# Reading a minibinder's interface with endoribonuclease YbeY

The starting design is a helical, 93-residue minibinder that lies across a sheet and a neighboring helix of endoribonuclease YbeY from Planctomycetota. Nothing here is measured experimentally: the structures and binding effects are all computational predictions.

Target: MNVLIANQQQRLVVDEERVAAVARQLLTEAGYTQGELSVAVVDDPTIHALNVRHLQHDYPTDVLSFTLLDSPPRIEGEVIVSAETAADNAVDYGWSADSELLLYVIHGVLHLVGYRDKTDDEISEMRAAEARALAAFGVALPSADEARS

Starting binder: SGFLAQFILSLSNPKARRAFALLEEAMEELDPGQTPEEVRRLFEAFVERSGAPFPILVSYDLDPYLESQGYSPEERDEVLDIYFEVVREYRRR

Predicted structure:
């Protein structure tokens, strides 16, 4: 399972080893042992343009996920996260920008492996999986995270 | 020294830098007079050499390059469609 990272922004220093390790662990736990995941850390203008082009939405977003191939045990995908949004939201939630960015990567990968966040039950399952993934890397969700939607 | 030179220098990952350098080579070979088959063969060579990482991020760089070279909106959509077809076929192998 190969994880590639492109850091195309200057707002944050990205812990690329940790991002890759979290992504690989989540993919492996979901039964994906082969393929390649690309993770792009970008600014808001870039993720906005990609969102409009590929999803036909015209609003800021924090995470985009694209499945190129899903053929277990193989997956090919791309996750795109905004460092600028992560830095801004981290202030509101009272934790580090690095932790917020890691959460976006976790969220994007969970989407690739089949988690959803449309119903209350799906949101609860997603949040529990996010919390477990963060905890495995020594990161606890802040108490203000409940307001996250 | 090329269209992507500043972008390539901003990338921290050596595999990413190589892939976008190969993309720039492929972009320099694009010409509005090419047939769809010629464009397809060009991108097939690119994906074989690069491994086609970051295919969505690549589209962000490719589209404005095509515009700068005088491609119409319809011509740009056709080139991007061929690109994504080639990437998806490569990733299935």
């Amino acid at each position: 399972m190969n994880v590639l990272i492109a850091n195309q922004q200057q707002r944050l220093v990205v812990d690329e080893e940790r991002v890759a390790a979290v992504a690989r662990q989540l993919l492996t736990e979901a039964g994906y042992t082969q393929g390649e995941l690309s993770v792009a850390v970008v600014d808001d203008p870039t993720i906005h343009a990609l969102n409009v082009r590929h999803l036909q939405h015209d609003y800021p977003t924090d995470v985009l996920s694209f499945t190129l191939l899903d053929s277990p045990p193989r997956i090919e995908g791309e996750v795109i996260v905004s460092a600028e949004t992560a830095a801004d939201n981290a202030v509101d939630y009272g934790w580090s920008a690095d932790s917020e960015l890691l959460l976006y990567v976790i969220h994007g990968v969970l989407h690739l492996v089949g988690y959803r966040d449309k119903t209350d039950d799906e949101i609860s399952e997603m949040r529990a999986a996010e919390a477990r993934a963060l905890a495995a890397f020594g990161v606890a969700l802040p108490s203000a995270d409940e307001a996250r939607s | 020294s090329g269209f992507l030179a500043q972008f390539i220098l901003s990338l921290s990952n050596p595999k990413a830098r190589r892939a976008f350098a190969l993309l720039e080579e492929a972009m320099e070979e694009l010409d509005p007079g090419q047939t769809p088959e010629e464009v397809r063969r060009l991108f097939e060579a690119f994906v074989e050499r690069s491994g086609a990482p970051f295919p969505i991020l690549v589209s962000y760089d490719l589209d404005p390059y095509l515009e700068s070279q005088g491609y119409s909106p319809e011509e740009r959509d056709e080139v991007l469609d061929i690109y994504f077809e080639v990437v998806r076929e490569y990733r299935r192998r």

The binder's F54 rests on target strand residues L4, I5, A6 and S38, while its I56 sits among the target's L50, H54, F66, E78 and I80. Binder Y60 and D63 face the target helix spanning T46 to R53, and binder K15 and R91 pair with target acids. Every mutation is in the binder, and each variant is compared with the reference, the best design so far.

## Helices 4 and 5

Honestly, the R88→Y mutant looks like a big step backward in predicted binding. R88, in helix 5, has no steady target contact, and the variant cannot be docked with confidence. Contacts don't explain this, though a bulky neutral ring might disturb the binder's own packing.

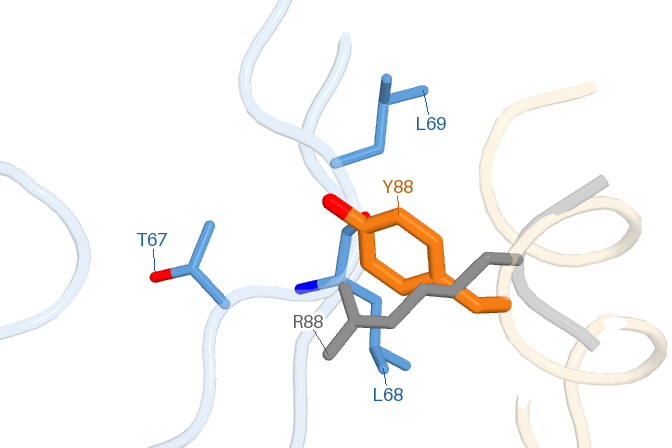
R88→Y overlaid on the reference pose near target T67, L68 and L69, with the old side chain gray, the new one orange and target residues blue. These views use one predicted model apiece and draw its polar contacts as dashes; a bond that most other predictions lack is treated as absent in the text.

Y60→I with D63→Y, both in helix 4, leaves the modelled hold on the target much looser. Position 60 moves from target T46 and A49 to T46 and L50, while Y63 touches target A49 and gives up the aspartate's salt bridge to R53. The pose shifts, and binder S12 and K15 lose their links to target E16 and E36. Either mutation could be responsible.

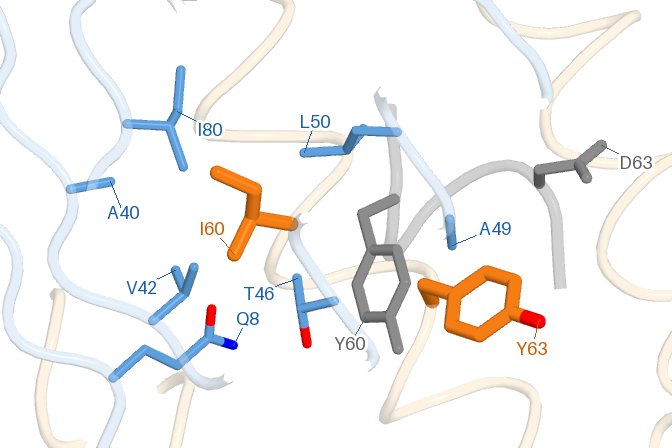
Y60→I and D63→Y with target T46, A49, L50 and nearby residues.

Against the reference, Y60→H alone is predicted to make a far better binder. Histidine also trades target A49 for L50 while keeping T46, and binder S12 gains hydrogen bonds to target N7. The binder's K15 salt bridge to target E36 and S59 hydrogen bond to target H54 disappear. A smaller, polar ring may fit this partly polar helix face better. Reaching L50 is no guarantee, since isoleucine does that too in the double mutant. H60 is carried forward.

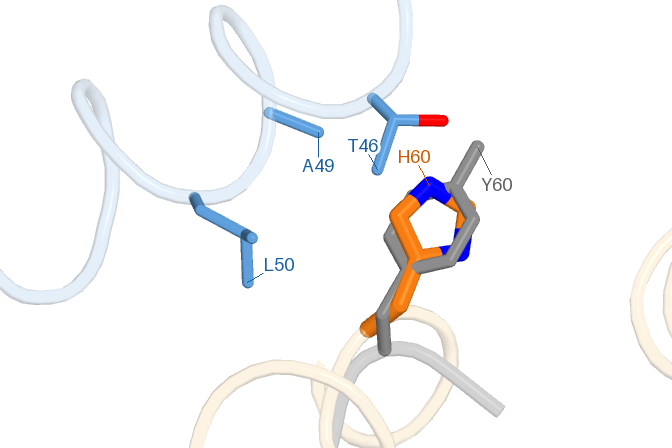
Y60→H beside target T46, A49 and L50.

Swapping in P55→K and L57→Y is expected to give a much weaker binder. At the start of helix 4, P55 grazes target L68 and E78, and L57 touches target A40 while its backbone hydrogen-bonds to E78. No reliable pose emerges for the variant. Larger side chains may crowd this close approach, but their effects can't be separated.

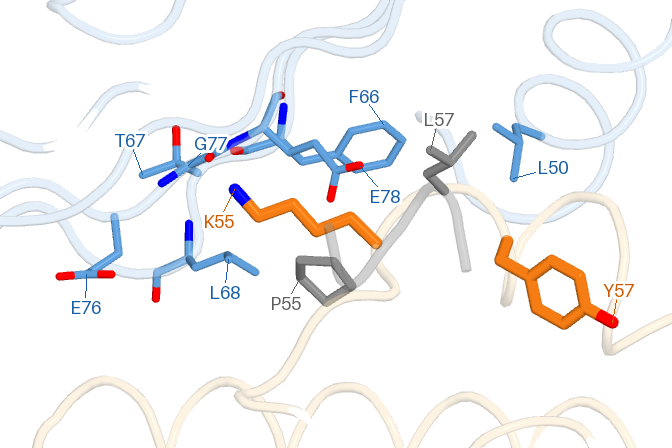
P55→K and L57→Y overlaid on the reference pose near target F66, L68 and E78.

## The target's strands and their flanks

The K15→R mutant looks like a wash in the predictions. In helix 2, lysine only brushes target L4, whereas arginine lies against it and forms a salt bridge with target E36. Meanwhile, binder S12 lets go of target N7, so the changes may offset each other. K15 stays.

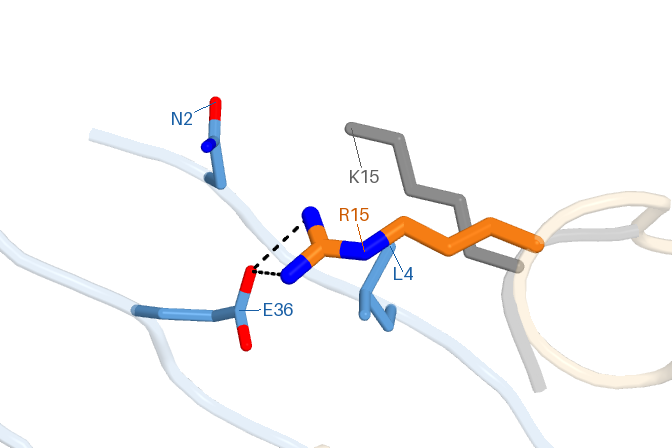
K15→R near target N2, L4 and E36, with the reference overlaid on the new pose.

F84→K with R91→Y leaves the computed grip far looser. In helix 5, F84 leans on target H54, and R91 forms salt bridges with target E36 and E76, touches L68 and hydrogen-bonds to R74 through the backbone. The variant has no dependable placement. Losing an aromatic contact or a matched charge could each hurt.

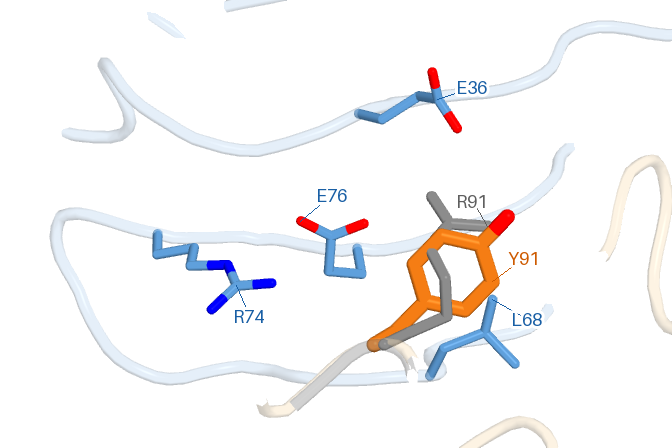
R91→Y overlaid on the reference pose near target E36, L68, R74 and E76.

Compared with the reference, F54→L is predicted to make a far poorer binder. This loop phenylalanine covers target L4, I5, A6 and S38, with a backbone hydrogen bond to S38. With leucine, no convincing complex forms. Since leucine is also hydrophobic, shape is the likely issue: a broad, flat ring can cover small sheet residues in a way a shorter, branched chain cannot.

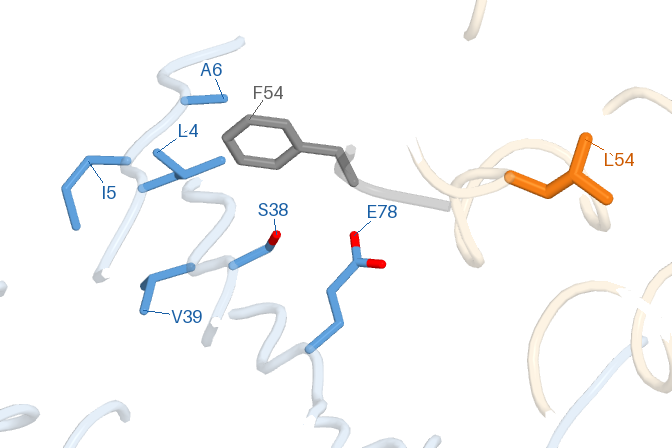
F54→L overlaid on the reference pose near target L4, I5, A6 and S38.

Swapping in R91→H should leave predicted binding about equally good. Histidine keeps the contacts with target L68 and E76 and the backbone bond to R74, but loses the salt bridges. Binder K15 picks up target E36, and binder H60 hydrogen-bonds to target T46, perhaps compensating. So a positive charge at 91 appears dispensable, which cautions against blaming charge loss alone for the F84→K, R91→Y result. R91 stays.

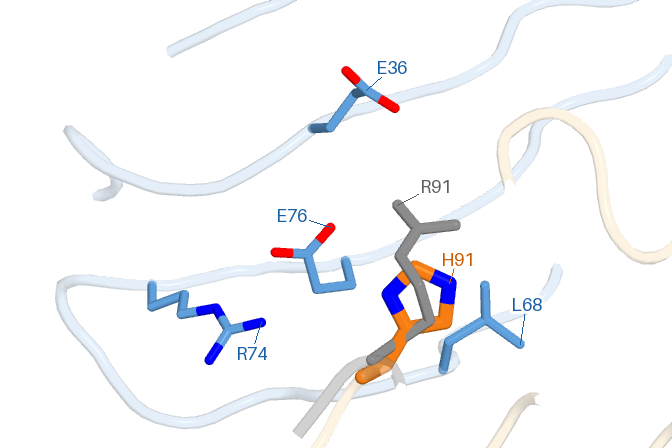
R91→H beside target E36, L68, R74 and E76.

## Helix 1, its loop and the start of helix 4

Honestly, F7→Y looks like a large step backward in the model. Phenylalanine in helix 1 touches target Q8 and T46, while tyrosine keeps only Q8. Binder S12 also loses target N7, but that happens harmlessly with K15→R. The added hydroxyl may be awkward to accommodate, although the contacts hardly explain so large a drop.

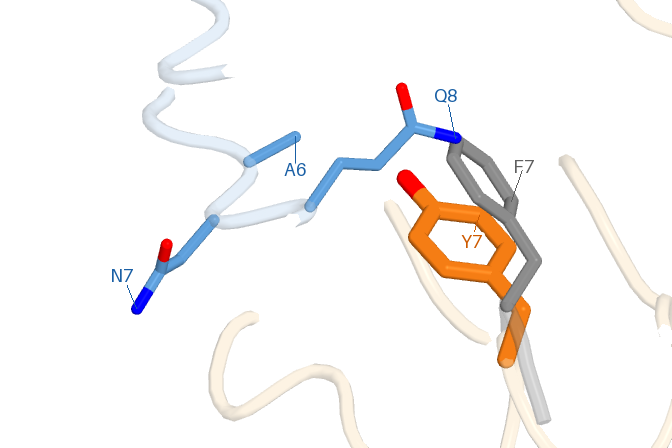
F7→Y near target A6, N7 and Q8, with the reference overlaid on the new pose.

Q6→P with A21→E leaves the predicted hold looser. Neither position, in helices 1 and 2 respectively, contacts the target steadily before or after. Elsewhere, binder R92 loses a backbone bond to target R74. Proline lacks the amide hydrogen a helix uses, so an indirect structural effect is plausible, but the glutamate could also contribute.

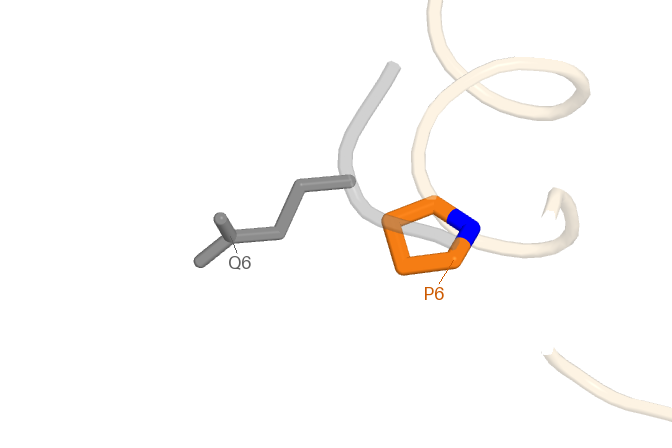
Q6→P, with no target residue close enough to draw.

Against the reference, I56→V with L57→K is predicted to bind far worse. I56 nestles against target F66, E78 and I80, L57 touches target A40, and each hydrogen-bonds to E78 through the backbone. The variant finds no trustworthy pose. Valine may underfill the patch, and lysine may put charge against a nonpolar surface. This is again a joint change involving L57, so its own role remains uncertain.

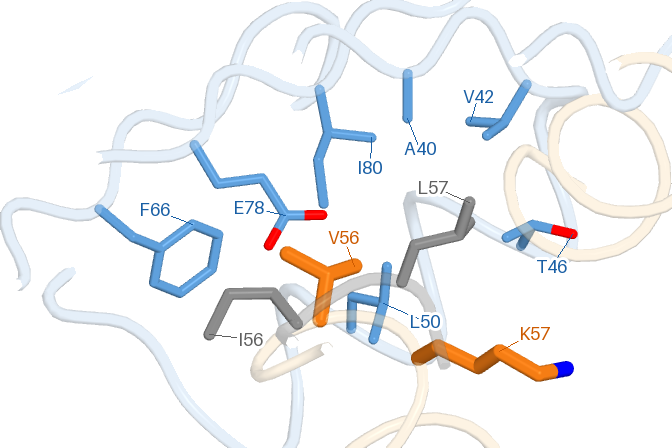
I56→V and L57→K overlaid on the reference pose near target A40, F66, E78 and I80.

Swapping in L11→I is expected to give an equally good binder. The loop leucine touches target Q8, while isoleucine just skims target I5. Binder F7 and P53 gain contacts with target A6 and L4, respectively, suggesting that this edge can resettle around a similar hydrophobic residue. L11 stays.

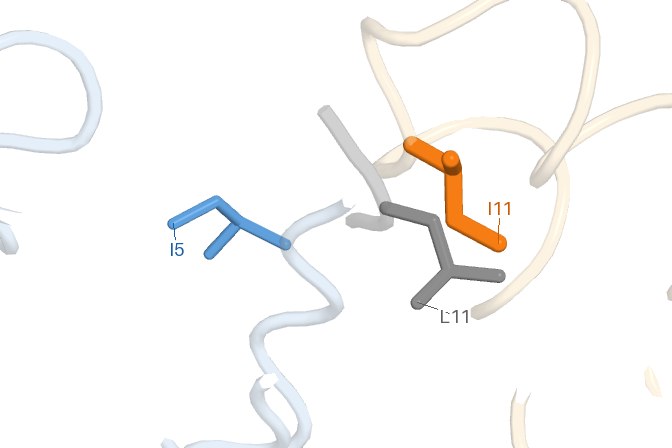
L11→I near target I5, with the reference overlaid on the new pose.

## Around target Q8

The A5→K, D61→Y mutant looks like an improvement in predicted binding. Position 5, in helix 1, has no steady target contact either way. In helix 4, D61 has none either, while Y61 lightly touches target Q8. Binder F54 extends onto target V39, binder L11 moves from target Q8 to A6, and the K15 salt bridge to target E36 returns. Better seating on the sheet may explain the gain, though neither mutation can claim it alone. Both join H60 in the new reference.

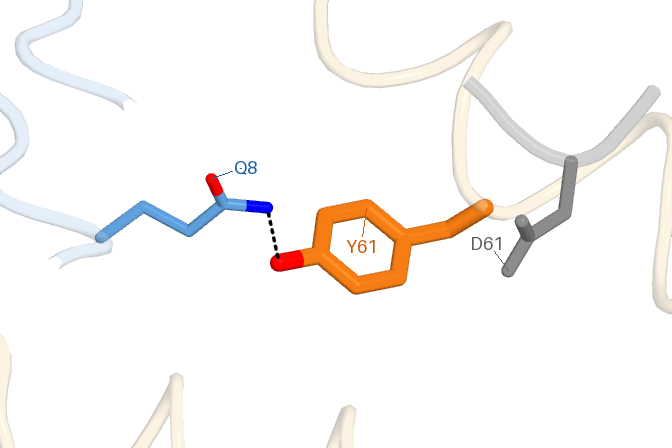
D61→Y beside target Q8.

Y61→L leaves the modelled hold looser than the new reference's. Leucine still grazes target Q8, but binder F54 loses target V39 and A40, and binder R91 loses its salt bridge to target E36. With K5 unchanged, this shows a predicted preference for tyrosine at 61, perhaps because the ring supports the neighboring interface.

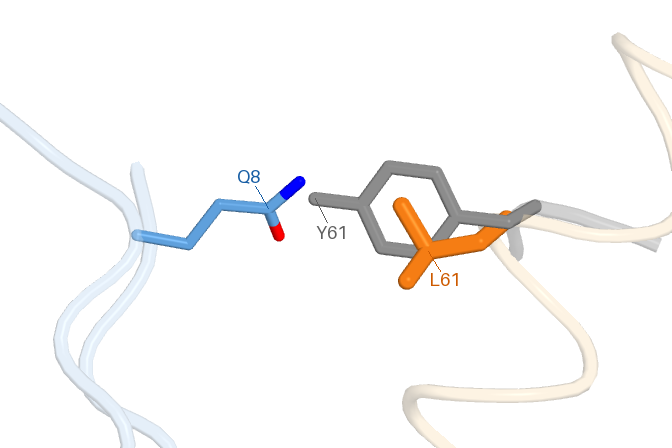
Y61→L beside target Q8.

## The rim of the interface

Against the reference, K15→R with P55→A is predicted to leave binding essentially unchanged. Arginine repeats lysine's contacts with target L4 and E36. Alanine gives up proline's contact with target L68 but makes a backbone hydrogen bond to E78, possibly a fair exchange. Binder F54 loses target V39 and A40 here too, so that loss isn't always costly. Neither mutation is kept.

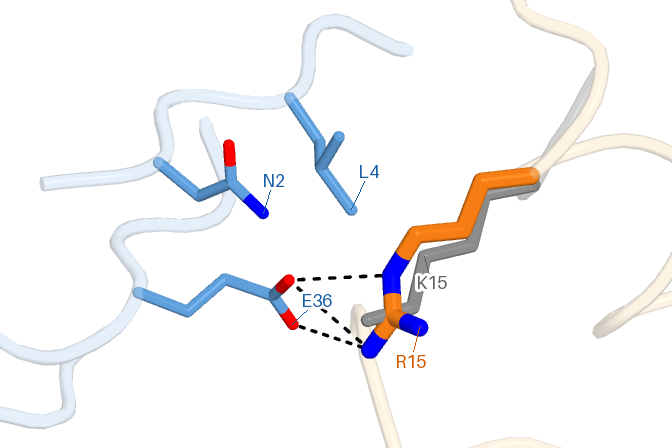
K15→R beside target N2, L4 and E36.

Swapping in N13→D and K15→R also gives about the same predicted binding. Loop residue 13 only skirts target L4 and I5, adding V3 as aspartate. R15 stays against target L4 without the E36 salt bridge, which again appears optional. The reference stands.

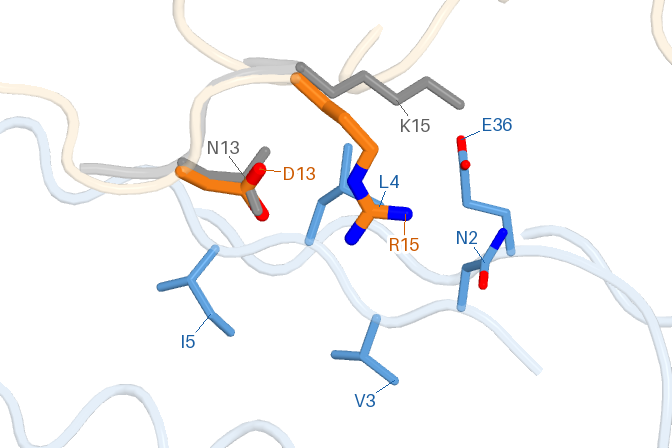
N13→D and K15→R near target V3, L4, I5 and E36.

Honestly, L80→E looks like a wash for computed affinity. In helix 5, leucine lies against target R53, and glutamate forms a salt bridge with it instead. Arginine offers both a nonpolar stem and a charged tip, so either partner plausibly suits it. L80 stays.

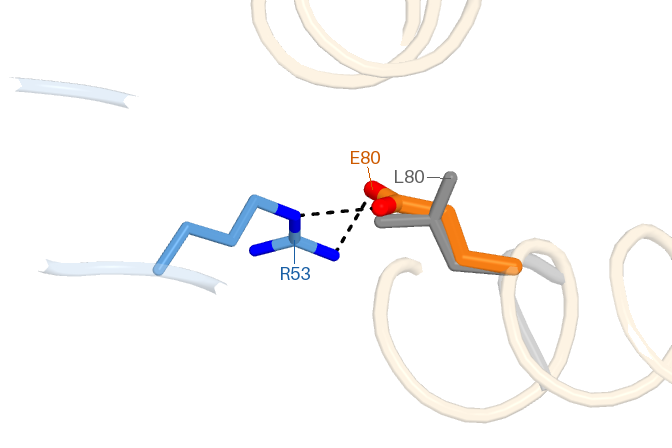
L80→E beside target R53.

I8→V with P55→A leaves the predicted grip much looser. Position 8, in helix 1, has no steady target contact in either form. A55 loses target L68, this time without gaining the bond to E78, and binder F54 and I56 lose target V39 and L50, respectively. Since P55→A is tolerated alongside K15→R, suspicion falls on valine altering the binder's internal packing, or on the combination. I8→V is never tested alone.

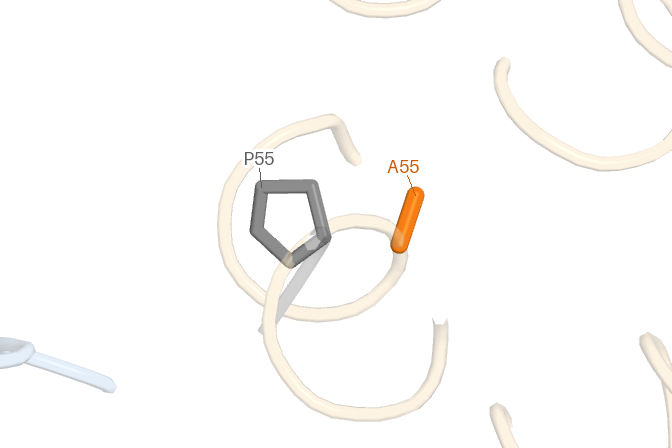
P55→A, with the reference overlaid on the new pose and no target residue close enough to draw.

## What this surface wants

The best design overall carries A5→K, Y60→H and D61→Y. It is predicted to bind far better than the start, with a confidently modelled interface.

Final binder: SGFLKQFILSLSNPKARRAFALLEEAMEELDPGQTPEEVRRLFEAFVERSGAPFPILVSHYLDPYLESQGYSPEERDEVLDIYFEVVREYRRR

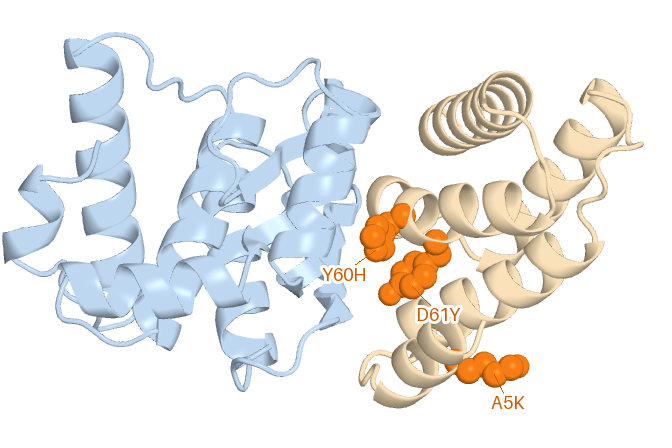
The final complex, with the target pale blue, the binder pale orange and side chains that differ from the start as orange spheres.

The predictions favor a flat aromatic ring at binder position 54, covering the target's L4 to A6 and S38 to A40. Next to it, they favor keeping hydrophobic I56 against target L50, F66 and I80, along with L57 and the backbone bonds to target E78, although those positions are only tested in double mutants. Histidine at 60 suits target T46 and L50, tyrosine outperforms leucine at 61, and phenylalanine outperforms tyrosine at 7, near target Q8.

Charge at the rim looks more negotiable. The models accept lysine or arginine at binder position 15, arginine or histidine at 91, and leucine or glutamate at 80, and an extra salt bridge brings no clear gain by itself.

The predictions argue against shrinking F54, crowding the start of helix 4, or replacing F84 and R91 together with lysine and tyrosine. They also favor care away from the target: R88→Y, and the pairs containing Q6→P or I8→V, lose predicted binding even though positions 88, 6 and 8 make no steady contact.